Client: The target is an SgrR family transcriptional regulator from Vibrio, possibly a single domain of it: MNEANVRRLQHLLNKYHLYQTYSVVIDELEDVLATSRRNTSTIMKSLSDLDWIEWLPAVGRSKSSQLTVKRSLQDVILQVSRTELAQGRFTLITKLLETYGHTTVKALALATEQQNQWNEKITNCL

My starting design is this 75-residue minibinder: NKKKIIRNMKRLIKKALKKAEENGGENEEEIIREAIEELIEIAKEQGNPDLVSFLKYVAKSPELQKFFVPLLSFL

Folding the sequences together gives this model.
């Protein structure tokens, strides 16, 4: 579920800097995600499938995986919100805004305004 | 009827932004809030309680309004 995955990405970003590659053991990821090893692997695969992270799991004798977080919390909340709004769904957007506090909302508002130039589009499109 | 409500949101928000621009940028927050209140009434008439809850939440602060207004440009 995208709501749970946003929370899981937040936990990763609390420990790992965006765009930096880390060598991490699965036990560390279990602690960060506060869950079992099996569920940890499932979560990491899901986040990788969403292209929110790059995760190369450990193979063979190696116990270390390679982790890069590719999206900020701001980016994924904006992405999910655009998708939900296009489908006429509002409940998840409201929950994400409530859950992630006004500091995150303030950063989202600034980034959205800079990227989107909505005022100029509205003025010119009627 | 998803397309109609999104179209109404775009129209009313654009009208509010134009009105704020004509007022020299003064009262922009209030003008946008008034447009959101009108959208709330439209959402109530259409029986869309999830939209009513979302719009009421957005109306609480200018920061949430600044998130919402540009988001409409993707629709």
């Amino acid at each position: 579920m995208n709501e749970a995955n946003v929370r899981r990405l937040q936990h990763l970003l609390n420990k790992y800097h965006l765009y930096q590659t880390y060598s991490v053991v699965i036990d560390e990821l279990e602690d960060v995600l506060a869950t079992s090893r099996r569920n940890t692997s499932t979560i990491m695969k899901s986040l990788s499938d969403l292209d929110w992270i790059e995760w190369l799991p450990a193979v063979g004798r190696s116990k270390s995986s390679q982790l890069t977080v590719k999206r900020s919390l701001q980016d994924v909340i904006l992405q999910v919100s655009r998708t939900e709004l296009a489908q006429g769904r509002f409940t998840l957007i409201t929950k994400l805004l409530e859950t992630y506090g006004h500091t995150t909302v303030k950063a989202l508002a600034l980034a959205t305004e800079q990227q989107n130039q909505w005022n100029e589009k509205i003025t010119n499109c009627l | 009827n998803k397309k109609k409500i999104i179209r109404n949101m775009k129209r009313l928000i654009k009208k509010a932004l134009k009105k704020a621009e004509e007022n020299g940028g003064e009262n922009e927050e209030e003008i946008i809030r008034e447009a959101i209140e009108e959208l709330i009434e439209i959402a109530k008439e259409q029986g869309n309680p999830d939209l009513v809850s979302f719009l009421k939440y957005v109306a609480k602060s200018p920061e949430l309004q600044k998130f919402f207004v540009p988001l409409l440009s993707f629709l």

Where does it sit?

Consultant: Across a mostly helical surface running from Leu78 to Leu126 of the target. Binder helix 1 reaches Gln87, Phe90 and Leu126, helix 3 lies along Phe90 to Glu98, and helix 4 meets Arg82, Leu85 and the stretch from Val105 to Trp118. Residue numbers up to 75 are the binder's, and every higher one is the target's. All structures and binding effects here are computed, not measured.

Client: Binder Pro70, in helix 4, rests on target Thr112. I'm worried Pro70→Asn might wreck binding. Should I be?

Consultant: No, it should enhance it greatly, and this candidate becomes the baseline. Asn70 only grazes Leu78, Arg82 and Leu108, but binder Lys2 and Lys14 gain hydrogen bonds to Gln87 and the Leu126 backbone. Proline cannot donate a backbone hydrogen bond, so removing it may let the helix settle better.

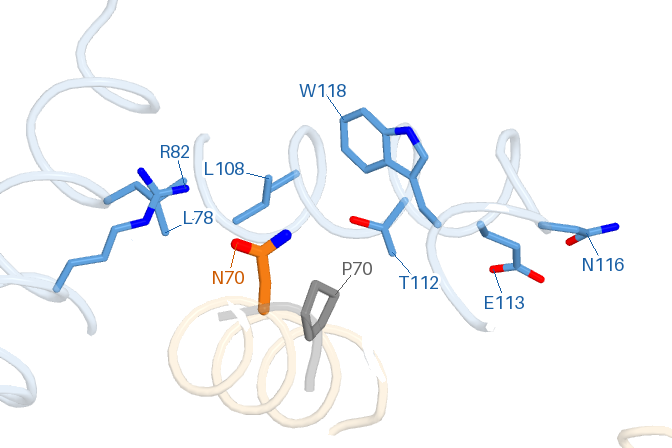
Pro70→Asn near target Leu78, Arg82, Leu108 and Thr112, with the old side chain gray, the new one orange and target residues blue. In every panel, a dashed line is a polar contact in that particular model; only those that persist from model to model count as bonds in the text.

Client: Tyr57 touches Leu97 and Glu98, Lys66 touches Ala109 and pairs with Glu113, and Phe67 lies among Leu78, Leu97, Val105 and Leu108. Do Tyr57→Ser, Lys66→Val and Phe67→Tyr together reduce affinity?

Consultant: Yes, predicted affinity falls sharply. Ser57 hardly reaches the target, Val66 has no salt bridge, and Tyr67 hydrogen-bonds to Ser81 but leaves Leu78. Lost packing at 57 or a hydroxyl in nonpolar surroundings could be responsible; the effects can't be separated.

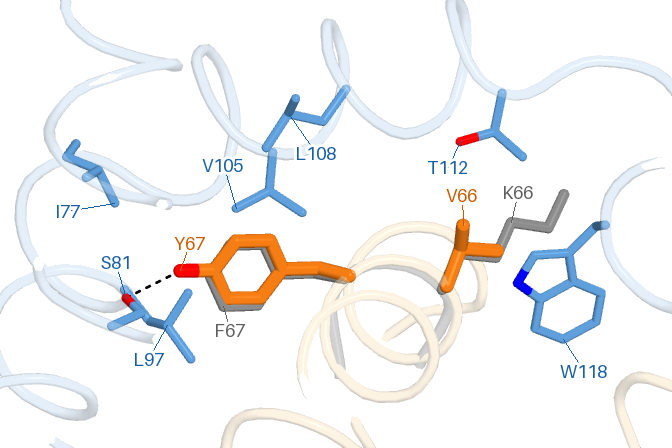
Phe67→Tyr and Lys66→Val with target Ser81, Leu97, Val105 and Leu108.

Client: The binder's last residue, Leu75, sits against Leu85 and Ala86. Is Leu75→Ile something I'd regret ordering?

Consultant: Not really; predicted binding is about unchanged, so the baseline stays. Ile75 keeps both contacts and adds Arg82, while Phe67 and Leu71 lose touch with Leu78. Either aliphatic shape seems to fit.

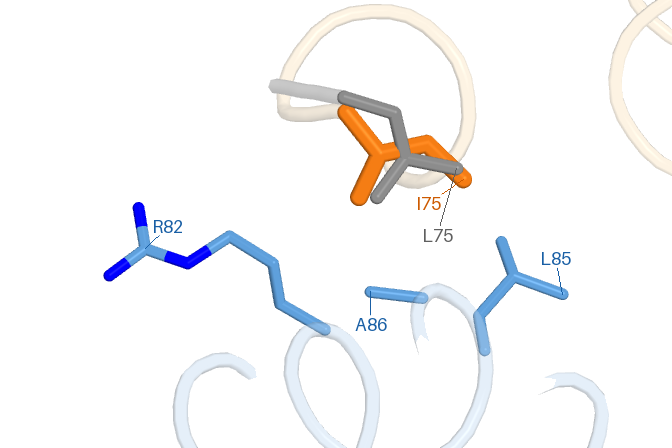
Leu75→Ile beside target Arg82, Leu85 and Ala86.

Client: Should I worry about Lys66→Leu alone, given that lysine's contact with Ala109 and salt bridge to Glu113?

Consultant: No, it seems to leave modelled binding alone. Leu66 still meets Ala109. The salt bridge apparently contributes little, perhaps because water competes for both charges.

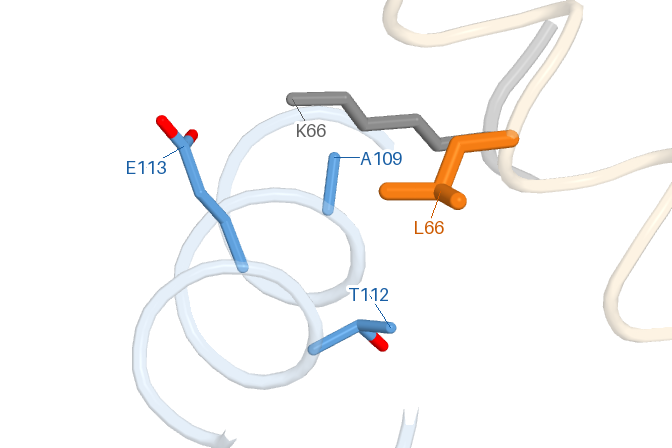
Lys66→Leu near target Ala109, Thr112 and Glu113.

Client: Lys14 touches Thr123 and hydrogen-bonds to Leu126, Tyr57 covers Leu97 and Glu98, and Ser73 meets Ile122. Do Lys14→Leu, Tyr57→Lys and Ser73→Asn lower affinity?

Consultant: Yes, they are predicted to lower it. Leu14 has no lasting contact, Lys57 gives up Leu97 while forming a salt bridge to Glu98, and Asn73 hydrogen-bonds to Asn116. The new polar contacts may not repay what is lost, though no single substitution can be blamed.

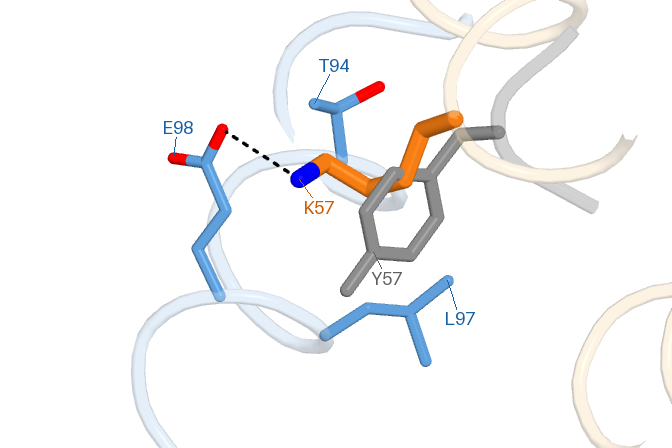
Tyr57→Lys beside target Thr94, Leu97 and Glu98.

Client: Lys18, in helix 1, leans on Thr123. Would I regret Lys18→Tyr?

Consultant: Not really; computed binding is about the same. Tyr18 finds no steady partner, and Asn70 picks up a hydrogen bond to Thr112. Position 18 looks peripheral.

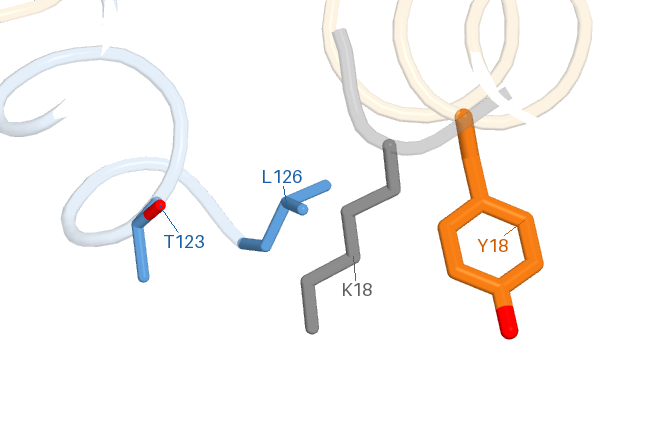
Lys18→Tyr near target Thr123 and Leu126.

Client: Phe54, in helix 3, presses against Phe90 and Ile93. Might Phe54→Gln wreck binding?

Consultant: Yes, binding is predicted to worsen severely, and the binder can no longer be placed reliably. Those target side chains are hydrophobic, and a polar amide is probably a poor replacement for the ring that covers them.

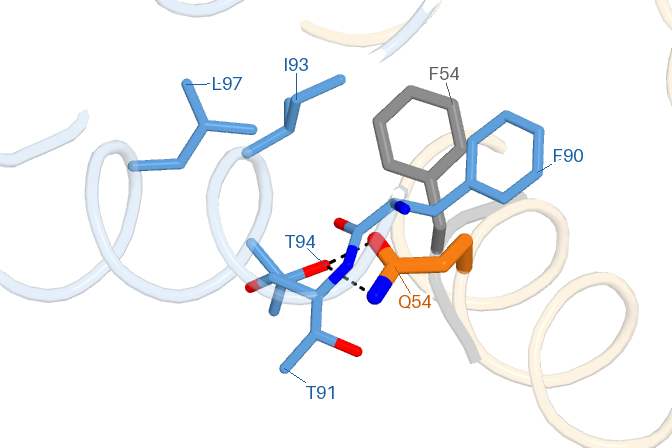
Phe54→Gln among target Phe90, Ile93, Thr94 and Leu97.

Client: Phe74 lies against Arg82. Does Phe74→Asp reduce affinity?

Consultant: No, it leaves predicted affinity about as is. Asp74 forms a salt bridge with Arg82, while Lys14 loses its hydrogen bond to Leu126. Arginine offers both a flat face and a charge, which may be why a ring and an acid serve equally.

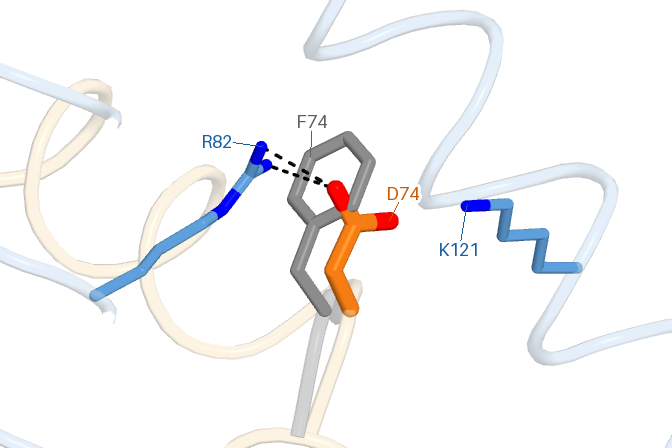
Phe74→Asp with target Arg82 and Lys121.

Client: Phe67 contacts Leu78, Leu97, Val105 and Leu108, Phe74 contacts Arg82, and Leu75 contacts Leu85 and Ala86. Would I regret ordering Phe67→Leu, Phe74→Met and Leu75→Ile together?

Consultant: No, predicted binding improves, and all three join Asn70 in the baseline. Leu67 keeps only Leu108, Met74 and Ile75 retain their predecessors' partners, and Asn70 and Ser73 gain Thr112 and Leu126. Smaller hydrophobic side chains may seat helix 4 better, but the contacts don't clearly explain the gain. Ile75 was neutral alone, and the other two aren't isolated.

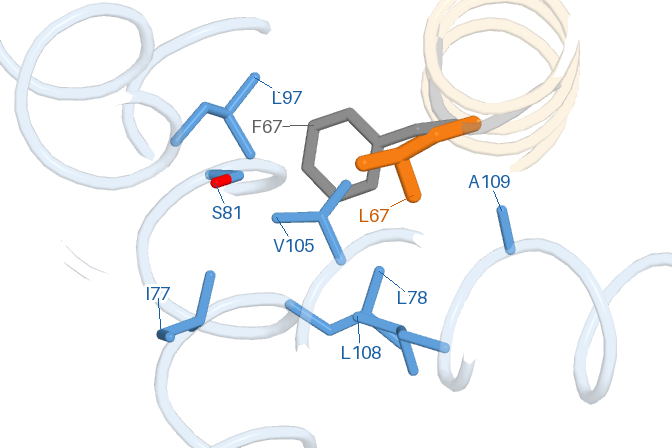
Phe67→Leu among target Leu78, Leu97, Val105 and Leu108.

Client: Leu51 touches Phe90. Should Leu51→Gly worry me?

Consultant: No, modelled binding hardly moves, so the baseline keeps leucine. Gly51 barely reaches Phe90, but in helix 1, Lys3, Ile5 and Ile6 gain contacts with Gln87, Phe90 and Gly88, which may compensate.

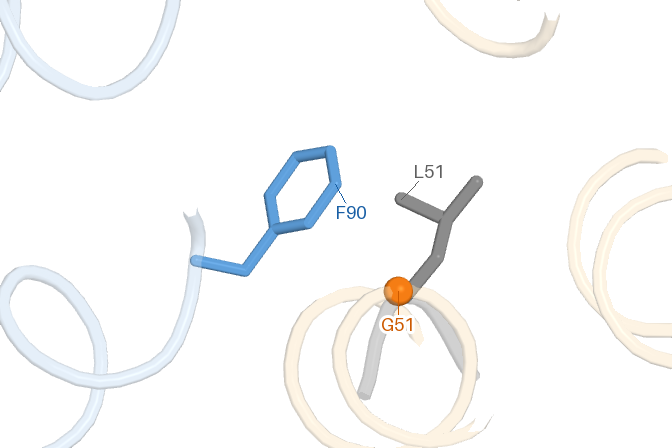
Leu51→Gly beside target Phe90.

Client: Met9 reaches Phe90 from helix 1. Does Met9→Trp cost affinity?

Consultant: Yes, the prediction is weaker binding. Trp9 still meets Phe90, but binder Asp50 loses its hydrogen bond to Thr91. The bulky, rigid indole may push the neighboring contacts out of alignment.

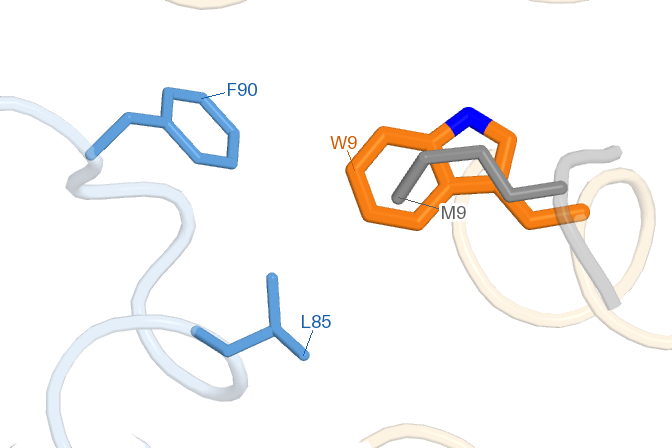
Met9→Trp near target Leu85 and Phe90.

Client: Leu67 now rests on Leu108. Is Leu67→Glu an order I'd regret?

Consultant: Probably; predicted binding gets much worse, with no trustworthy arrangement of the complex. Glutamate would put a charge among the target's leucines and valine, where shedding its water is likely to be costly.

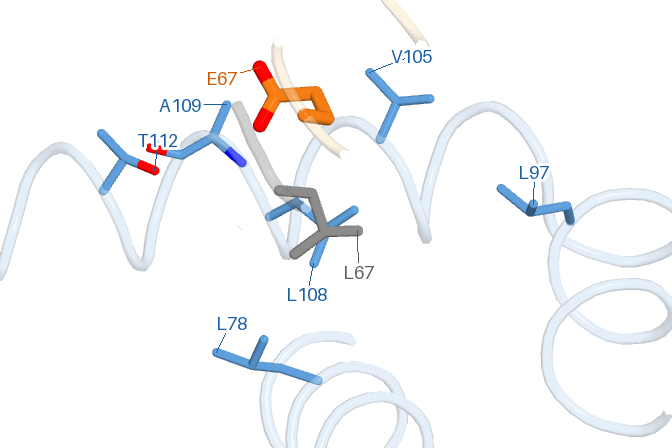
Leu67→Glu with target Leu78, Leu97, Val105 and Leu108.

Client: Lys14 touches Thr123 and Leu126, Leu64 touches Val105, and Leu67 touches Leu108. Should I fear Lys14→Arg, Leu64→Ala and Leu67→Arg together?

Consultant: Yes, binding is expected to drop steeply, and the binder's position becomes uncertain. A charge at 67 is again the natural suspect, though the other substitutions may contribute.

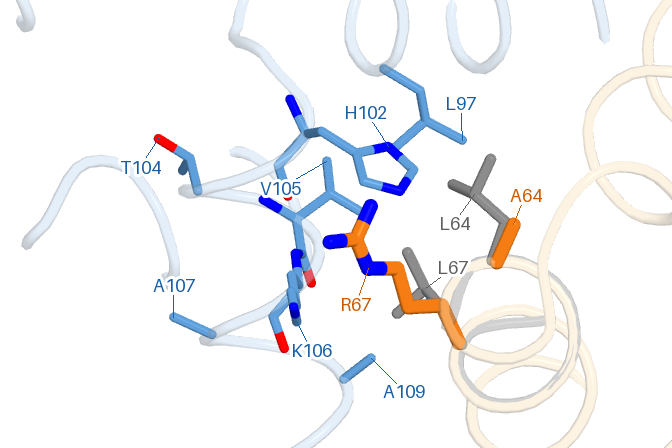
Leu67→Arg and Leu64→Ala laid onto the baseline's pose, near target Leu97, His102, Val105 and Ala109.

Client: With Leu64 on Val105, Leu67 on Leu108 and Leu72 on Leu85, do Leu64→Met, Leu67→Val and Leu72→Trp reduce affinity?

Consultant: Yes, by a wide margin in the prediction. Each keeps its partner, and Met64 adds Leu97 and Val67 adds Ala109. Elsewhere, Met9 loses Phe90, Lys14 loses Thr123, and Leu71 trades Arg82 for Leu85. The new shapes may shift the binder as a whole; being hydrophobic is apparently not enough.

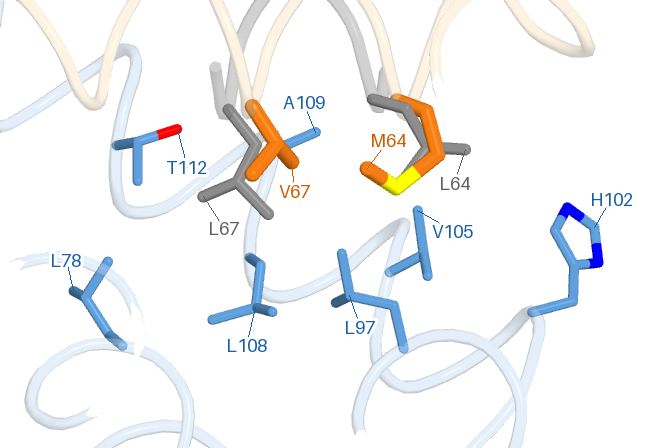
Leu67→Val and Leu64→Met with target Leu97, Val105, Leu108 and Ala109.

Client: Lys10 brushes Leu126, Asp50 hydrogen-bonds to Thr91, and Tyr57 covers Leu97 and Glu98, bonding to the Leu97 backbone. Would I regret Lys10→Glu, Asp50→His and Tyr57→Lys?

Consultant: Probably; computed binding is far worse, and no dependable binding mode emerges. Disturbing two hydrogen-bonding residues of helix 3 at once is a plausible cause. Every candidate so far that replaces Tyr57 fares worse, but always with other substitutions present.

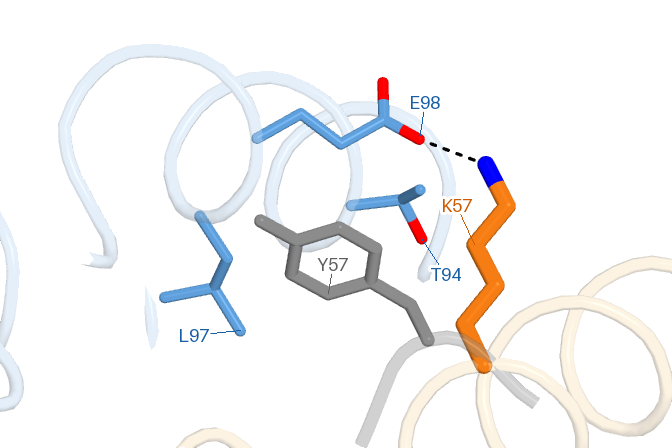
Tyr57→Lys with target Thr94, Leu97 and Glu98.

Client: Glu63 only skims His102, Lys106 and Ala109. Might Glu63→Lys wreck binding?

Consultant: No, predicted binding stays about level. Lys63 lies against Lys106 despite their like charges, which suggests an exposed position where charge matters little.

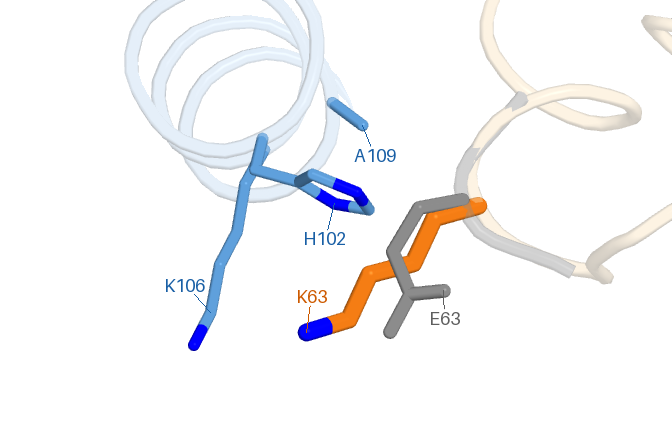
Glu63→Lys near target His102, Lys106 and Ala109.

Client: Leu64 sits on Val105. Does Leu64→Ser alone reduce affinity?

Consultant: No, it is predicted to raise it, and Ser64 enters the baseline. Serine scarcely touches Val105, but Tyr57 now reaches that residue, Glu63 meets His102, and Lys66 meets Ala109. Removing bulk may let these neighbors move closer. The earlier Ala64 came with Arg67, which could have hidden any similar benefit.

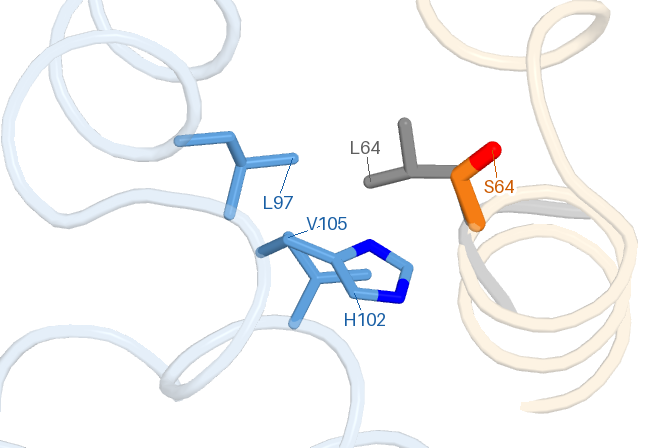
Leu64→Ser beside target Leu97, His102 and Val105.

Client: Lys18 touches Thr123, Leu51 touches Phe90, and Leu72 grazes Leu85 and Leu126. Would I regret ordering Lys18→Arg, Leu51→Val and Leu72→Gln?

Consultant: Probably; predicted binding gets worse. Arg18 has no steady contact, Val51 keeps Phe90, and Gln72 just brushes Leu85. Lys2 loses Gln87 and Lys10 loses Leu126, so helix 1 may be loosening. Positions 18 and 51 tolerated other substitutions, which hints at Gln72 without isolating it.

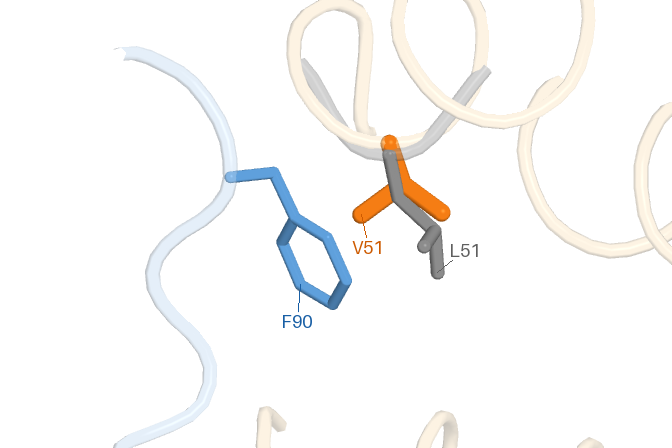
Leu51→Val beside target Phe90.

Client: Which design comes out best overall?

Consultant: The one carrying Leu64→Ser, Phe67→Leu, Pro70→Asn, Phe74→Met and Leu75→Ile. It has a confidently modelled interface and is predicted to bind far better than the start: NKKKIIRNMKRLIKKALKKAEENGGENEEEIIREAIEELIEIAKEQGNPDLVSFLKYVAKSPESQKLFVNLLSMI

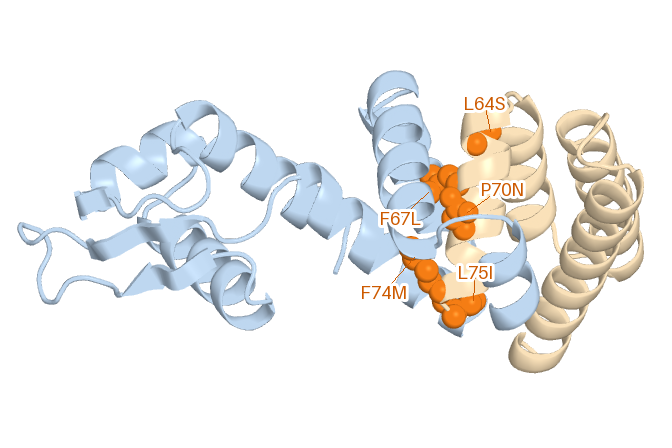
The final complex, with the target pale blue, the binder pale orange and side chains that differ from the start as orange spheres.

Client: So what does this target want from a binder?

Consultant: The predictions favor well-fitted hydrophobic cover at two patches. Binder Phe54 lies on target Phe90 and Ile93, with Met9 alongside, and Leu67 lies on Leu97, Leu108 and Ala109. They also favor asparagine over proline at 70, where it ends up hydrogen-bonded to Thr112, and serine over leucine at 64. Tyr57 and Asp50 look worth keeping for their hydrogen bonds, though neither is changed alone.

Positions 18, 51, 63, 66, 74 and 75 each tolerate a single substitution, and making or breaking a salt bridge at 74 or 66 has little predicted effect. The things to avoid are a polar replacement for Phe54, a charge at 67 and tryptophan's bulk at 9.